User: The target is a DUF2288 domain-containing protein from Geobacteraceae.

Target sequence: MSAIKEELATKIDSTDWLSLRAHLERGGVIIVDPMLDLAEVGAAVANDEVKTVERWLLSGLLSKPSAEQIQAWDAESGKSFLCLIVSPYVLAQEERPVKG

Starting minibinder: MNKKNERIQYLIMYYFGLQEGIEAYGAPKKDLKKVIENFKDYINFAKEQLKKFEKEGDEEMVEIFKKAIKEYENILESLEKRVKQ

Predicted starting complex, target first:
């Protein structure tokens, strides 16, 4: 395990959709599929690992927020994400709703 | 631009552009003119980056951007045909 992956794992935090929304205008949000390890993705992005990141993009495991997703998230109360900042991006992975 | 992950930033720009084009194919015709203009800009930008990577000798990124330009041009053609129907 790389030192950068271990460091990034300590920086993962839960963030609400409204806070995340502020980064959308700059194309700075990457949606990470739940099957991927968020810290591993962060390390690959931080280390310029082109082939690895391209595989995830091609398979749809990394994506931009769609217009439909944004509309749905705008309408949801309490929508939250696990987030990891790897400049200039925010990597965001949907959390399951917690019981009220 | 963060120099440590510069190639990743261009890679993401390309694939997010592809996603935008695919999503636009299902959009109402009234919304397509803006997307078409954006795609013309994406193609011009990609051609500039291709020249940059060629000068730098970055063969991996050259191949990626050659593919990007071809795919963007195919999407643009499809969108333009749809607007005319």

All structures and binding effects here are computed, not measured.

In the first round, the binder changes N to S at position 2, N to Q at 5, Q to M at 9 and E to K at 80. What happens?

Expert: Predicted affinity is lower. Binder N2 and N5, in the opening loop, lose their hydrogen bonds to the target's S87 backbone. In helix 1, Q9 rests against target P88 and Y89, whereas M9 only grazes Y89. Binder R7 and I8 also lose backbone hydrogen bonds to target D48, suggesting this end loosens. The starting design remains the parent.

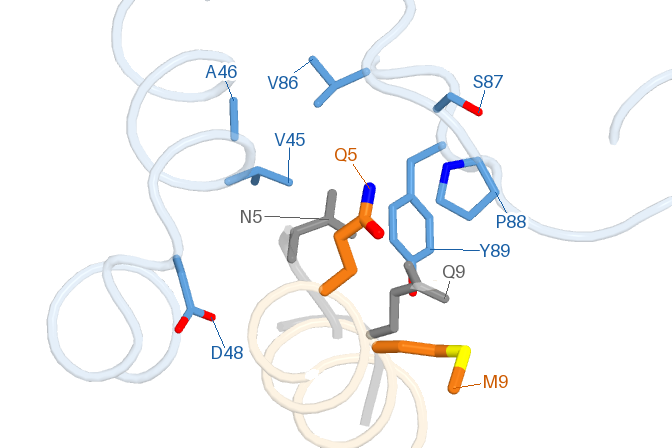
N to Q at 5 and Q to M at 9 near target S87, P88 and Y89, with old side chains gray, new ones orange and target residues blue. Here and below, any dashes link polar atoms that lie close in one sampled model; the text follows the consensus of the predictions, so the two can differ.

User: What about Q to Y at position 9, Y to H at 15, E to I at 60 and M to L at 61?

Expert: Predicted affinity is about the same, so the parent stays. Binder H15 keeps the tyrosine's packing on target L57 and L58 but not its hydrogen bond to E54. The other mutated residues make less contact, and the bonds to target S87 disappear, while binder E20 gains contact with target K64. The contacts don't explain why these losses cost so little.

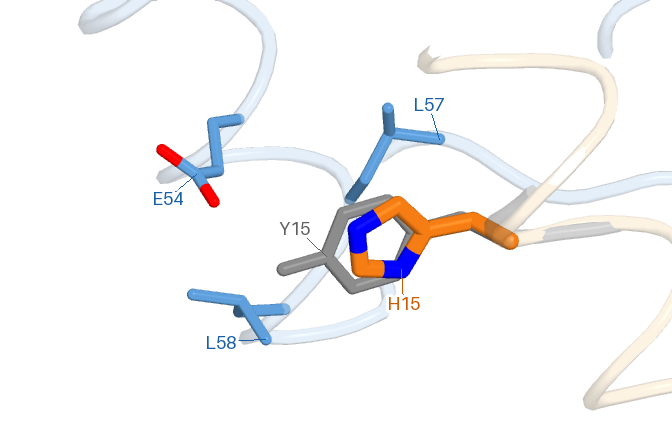
Y to H at 15 beside target E54, L57 and L58.

User: And K to R at position 3 with Y to F at 15?

Expert: This is expected to be a stronger binder, and it becomes the parent. Binder R3 hydrogen bonds to target S87, where the lysine had no steady contact, though binder N2 loses its own bond there. F15 gives up the hydrogen bond to target E54 but still packs against E54, L57 and L58. A purely nonpolar ring may suit those leucines, although either mutation could account for the gain.

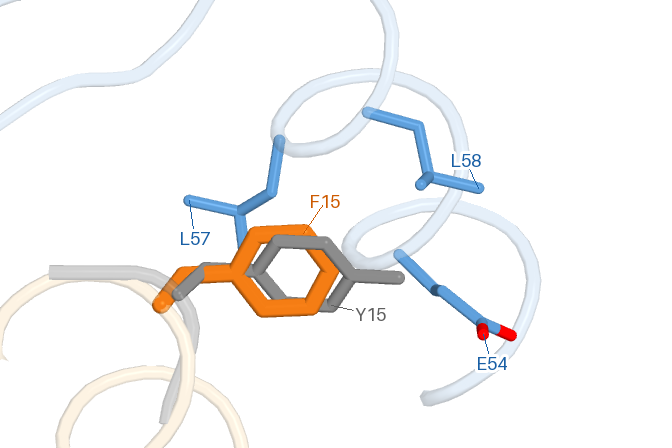
Y to F at 15 beside target E54, L57 and L58.

User: How does I to M at position 8 with N to K at 44 fare?

Expert: Predicted affinity is much lower. Binder M8 touches target V45, D48, V50 and V53 as isoleucine does, but the backbone hydrogen bond to D48 goes, as does binder I12's packing on target L57. Position 44 makes no steady contact either way. The valine-rich patch may prefer a compact, branched side chain to a long, flexible one.

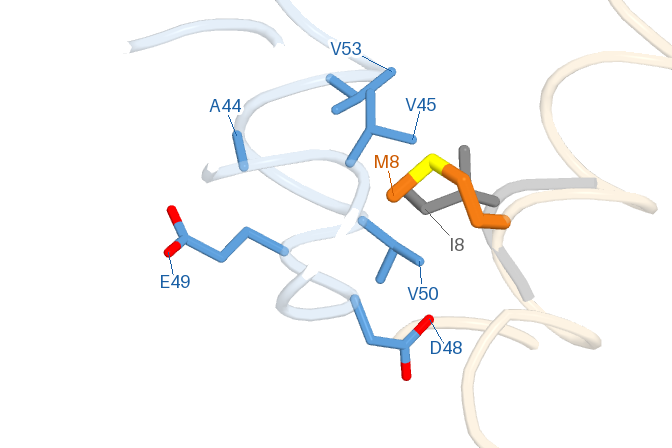
I to M at 8 among target V45, D48, V50 and V53.

User: Suppose we change I to Y at position 12 and F to Y at 15?

Expert: The result is expected to be a far weaker binder. Binder I12 lies against target I30, L57 and Y89. Y12 hydrogen bonds to the target's V29 backbone but keeps only I30 of those partners, while Y15 packs as before. Binder I8, Q9 and F16 all lose some packing, so the larger ring at 12 may crowd the helix out of place.

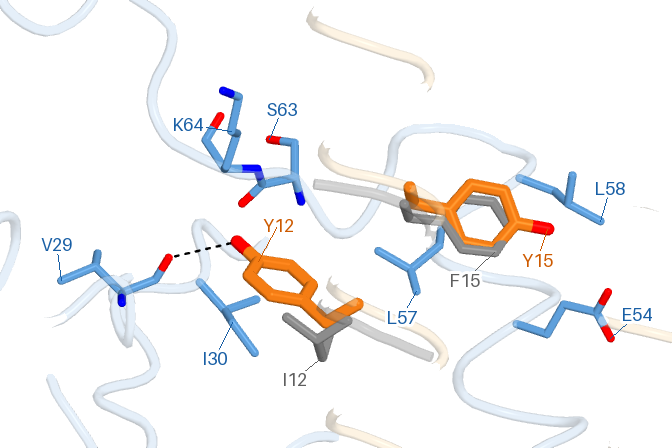
I to Y at 12 and F to Y at 15 near target V29, I30, E54 and L57.

User: What comes of F to V at position 15 and F to Y at 16?

Expert: Predicted affinity falls sharply. Binder V15 still meets target L57 and L58 but no longer reaches E54. Binder F16 sits against target I30, S63 and K64, while Y16 retains only K64. Binder I12 also leaves target I30, and binder Q19 loses its hydrogen bond to the target's K64 backbone. The added hydroxyl may fit poorly beside the nonpolar I30.

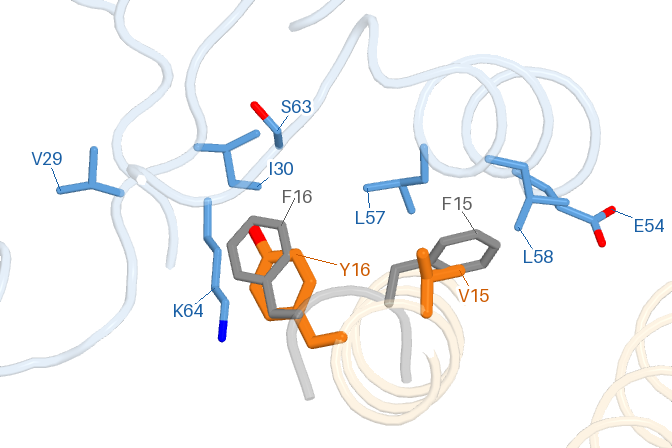
F to V at 15 and F to Y at 16 near target I30, L57, L58 and K64.

User: Next is I to M at position 8, I to R at 22, P to S at 28 and K to A at 84. What is predicted?

Expert: A weaker binder is expected. Of these positions, only 8 steadily touches the target, and methionine again keeps the packing without the backbone hydrogen bond to target D48. Binder Q9 comes away from target P88 and Y89. New contacts from binder K4 and I64 may explain why the drop is smaller than in round 4.

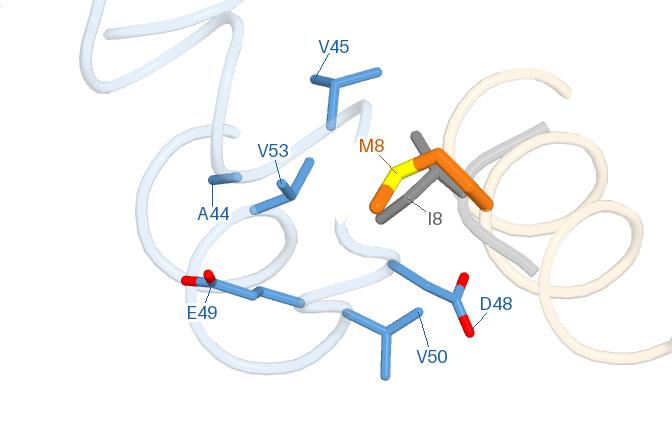
I to M at 8 near target V45, D48, V50 and V53.

User: And K to L at position 4, I to M at 8, I to H at 12 and K to E at 67?

Expert: Predicted affinity is far lower, and the binding arrangement is too uncertain to read new contacts from. In the parent, I8 and I12 supply nonpolar packing and K67 forms a salt bridge with target E54. A polar histidine at 12 and a like charge facing E54 are both plausible liabilities.

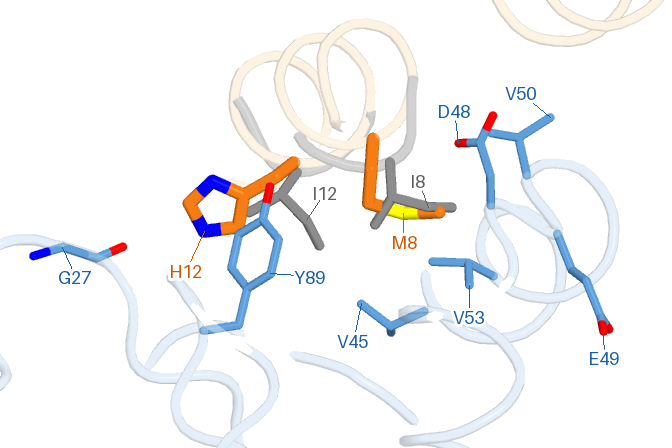
I to M at 8 and I to H at 12 near target V45, V50, V53 and Y89.

User: What does F to Y at position 15 do alongside E to K at 20?

Expert: It gives a much lower predicted affinity. Binder Y15 regains the hydrogen bond to target E54 and keeps its packing. Binder E20 lies against target K64, whereas K20 hardly reaches it, perhaps because the positive charges repel. Binder E23 picks up a salt bridge to that lysine, so new polar contacts are no guarantee of a better prediction.

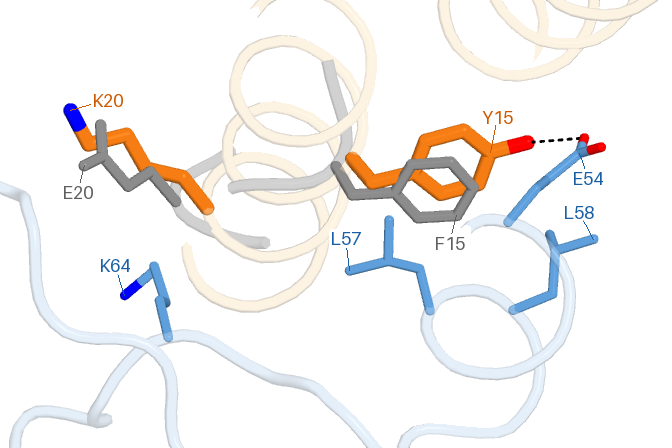
F to Y at 15 and E to K at 20 beside target E54, L57, L58 and K64.

User: How about Q to W at position 9 and F to I at 16?

Expert: This variant is expected to be a much weaker binder. Binder W9 packs on target Y89 and makes a backbone hydrogen bond to it, but loses P88. Binder I16 touches only target K64, apparently lacking the ring's reach to I30 and S63. Hydrogen bonds from binder R7 and I8 to target D48 also go.

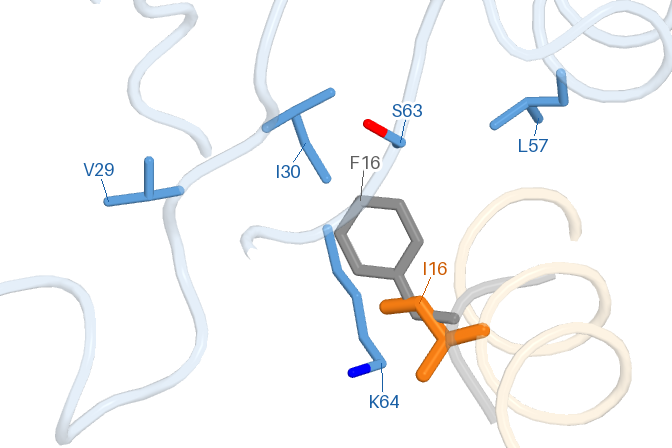
F to I at 16 near target I30, S63 and K64.

User: What if we change R to F at position 3, I to Y at 8, Q to V at 9 and E to T at 23?

Expert: Predicted affinity drops steeply, with no reliable placement on the target. Phenylalanine cannot make binder R3's side-chain hydrogen bond to target S87, and tyrosine may be too bulky for the valine patch around binder I8. With four mutations and uncertain contacts, the cause stays open.

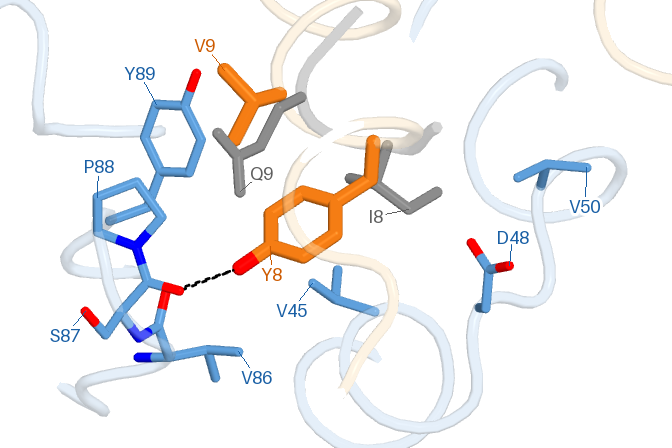
I to Y at 8 and Q to V at 9 near target V45, V50, P88 and Y89.

User: And R to V at position 7 with E to W at 20?

Expert: A far weaker binder is expected. Binder R7 holds target D48 through a salt bridge and hydrogen bonds while leaning on V50. Valine keeps only the V50 contact. Binder W20 still touches target K64 but brings no opposite charge. Losing the hold on D48 is a likely cause, though it isn't separated from the change at 20.

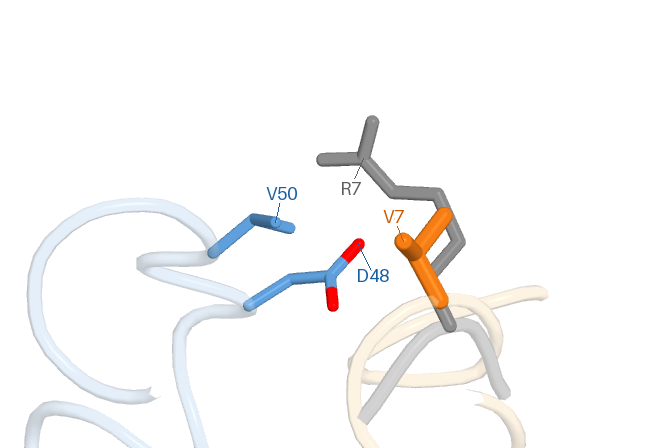
R to V at 7 beside target D48 and V50.

User: What happens with I to P at position 8 and Q to R at 19?

Expert: Predicted affinity is much lower, and the model cannot place the binder with confidence. Proline lacks the backbone NH that could bond to target D48, and it tends to disrupt helices. Arginine at 19 replaces a glutamine that bonds to the target's K64 backbone and may put a positive charge near that lysine.

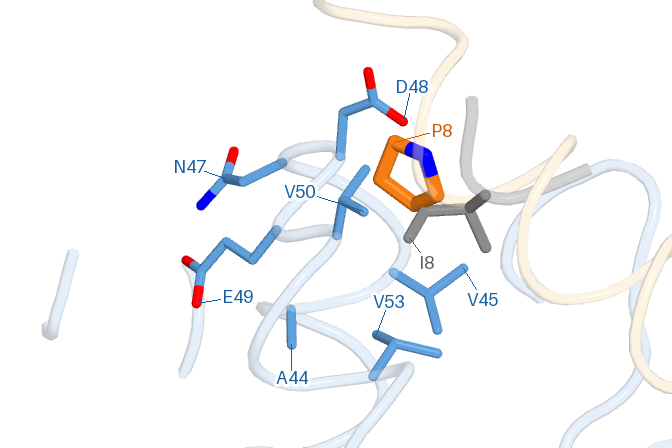
I to P at 8 near target V45, D48 and V50, with the variant laid onto the parent's pose.

User: Consider E to D at position 6, I to S at 8, E to D at 23 and M to R at 61. How does that compare?

Expert: It is expected to be a far weaker binder, again without a trustworthy binding geometry. The parent's E6 and E23 only brush the target, but I8 and M61 both pack against target V50. Small, polar serine and charged arginine probably cover that nonpolar surface poorly.

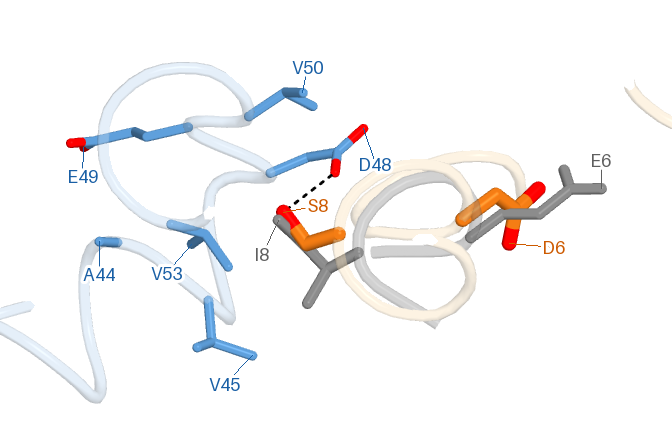
I to S at 8 and E to D at 6 near target V45, D48, V50 and V53.

User: What about N to R at position 5 and E to Q at 63?

Expert: Predicted affinity is greatly reduced. Binder N5 hydrogen bonds to the target's S87 backbone, while the longer R5 merely grazes target A46. In helix 3, neutral Q63 loses the glutamate's salt bridge to target K51, and binder K67 loses its bridge to target E54. Polar attachments thus disappear in separate regions, and either could matter.

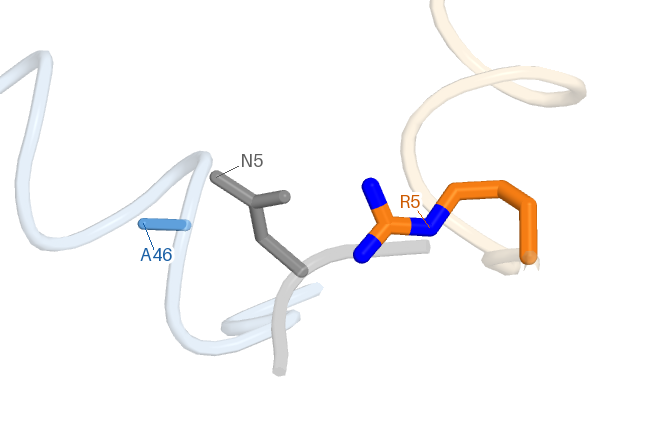
N to R at 5 near target A46, with the parent laid onto the new pose.

User: And Q to D at position 9, L to R at 11, F to W at 16 and E to T at 63?

Expert: The prediction is for a much weaker binder. Binder L11 packs on target V50, V53, E54 and L57, and R11 trades all that for a salt bridge to E54. Binder D9 hydrogen bonds to target Y89 but leaves P88, and T63 loses the bridge to target K51. Binder W16 keeps the phenylalanine's contacts and adds target L57, so the lost packing at 11 is a likelier culprit.

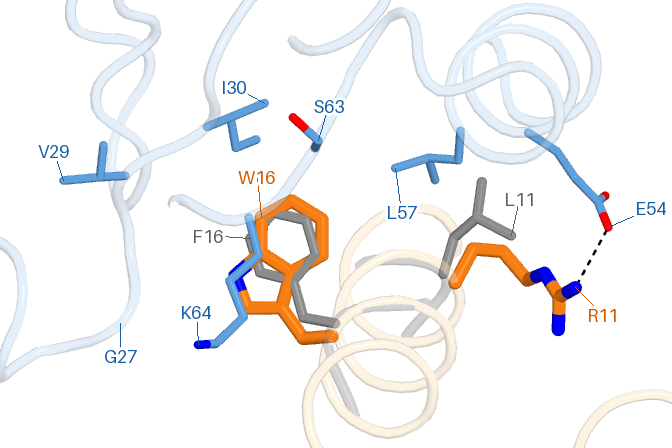
L to R at 11 and F to W at 16 near target I30, E54, L57 and K64.

User: How does the binder fare with Y to L at position 25, L to I at 32, E to R at 63 and K to N at 67?

Expert: Predicted affinity is higher, making this the new parent. Binder position 63 switches salt-bridge partners, from target K51 as glutamate to target E54 as arginine. Binder N67 gives up the lysine's bridge to E54, so R63 effectively takes over that role, perhaps with better geometry. Positions 25 and 32 make no steady target contact, but could contribute through the binder's fold.

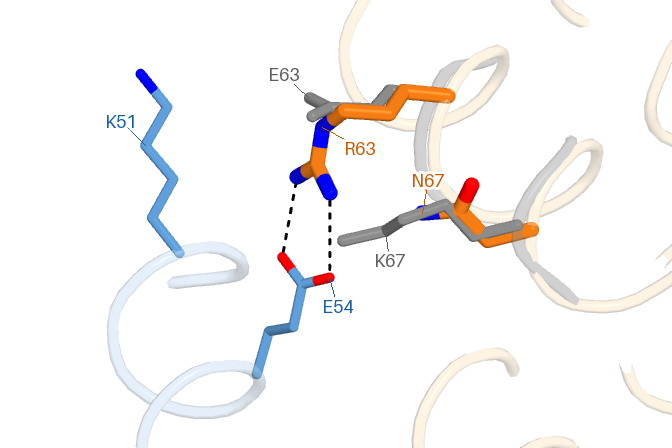
E to R at 63 and K to N at 67 beside target K51 and E54.

User: Which design is best overall, and what does this target want?

Expert: The best carries the mutations from rounds 3 and 17, and is expected to be a much stronger binder than the start, with a confidently modelled interface.

Final sequence: MNRKNERIQYLIMYFFGLQEGIEALGAPKKDIKKVIENFKDYINFAKEQLKKFEKEGDEEMVRIFKNAIKEYENILESLEKRVKQ

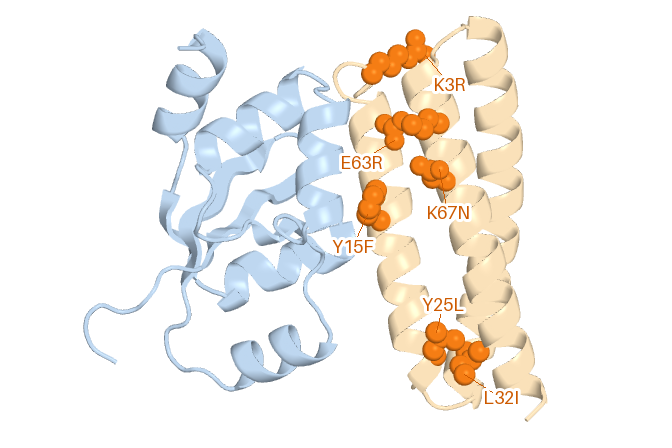
The final complex, with the target pale blue, the binder pale orange and side chains that differ from the start as orange spheres.

The predictions favor a nonpolar face on binder helix 1. Branched I8 and L11 cover the target's valine patch around V50 and V53, I12 meets target I30, L57 and Y89, and the rings of F15 and F16 lie on target L57 and L58, and I30 and K64, respectively.

Around that face, they favor small, polar N5 for the target's S87 backbone, Q9 against target P88 and Y89, positive R7 for target D48, and Q19 and acidic E20 beside target K64. From helix 3, binder M61 adds packing on target V50, and R63 supplies a positive charge for target E54. R3 is carried forward, but its bond to target S87 is absent from the final model.

The predictions argue against replacing I8, putting bulky or polar residues at 12, losing reach to target I30 at 16, removing the charge at 7, or trading nonpolar packing for a polar contact. Because mutations always come in groups, each of these preferences is an inference.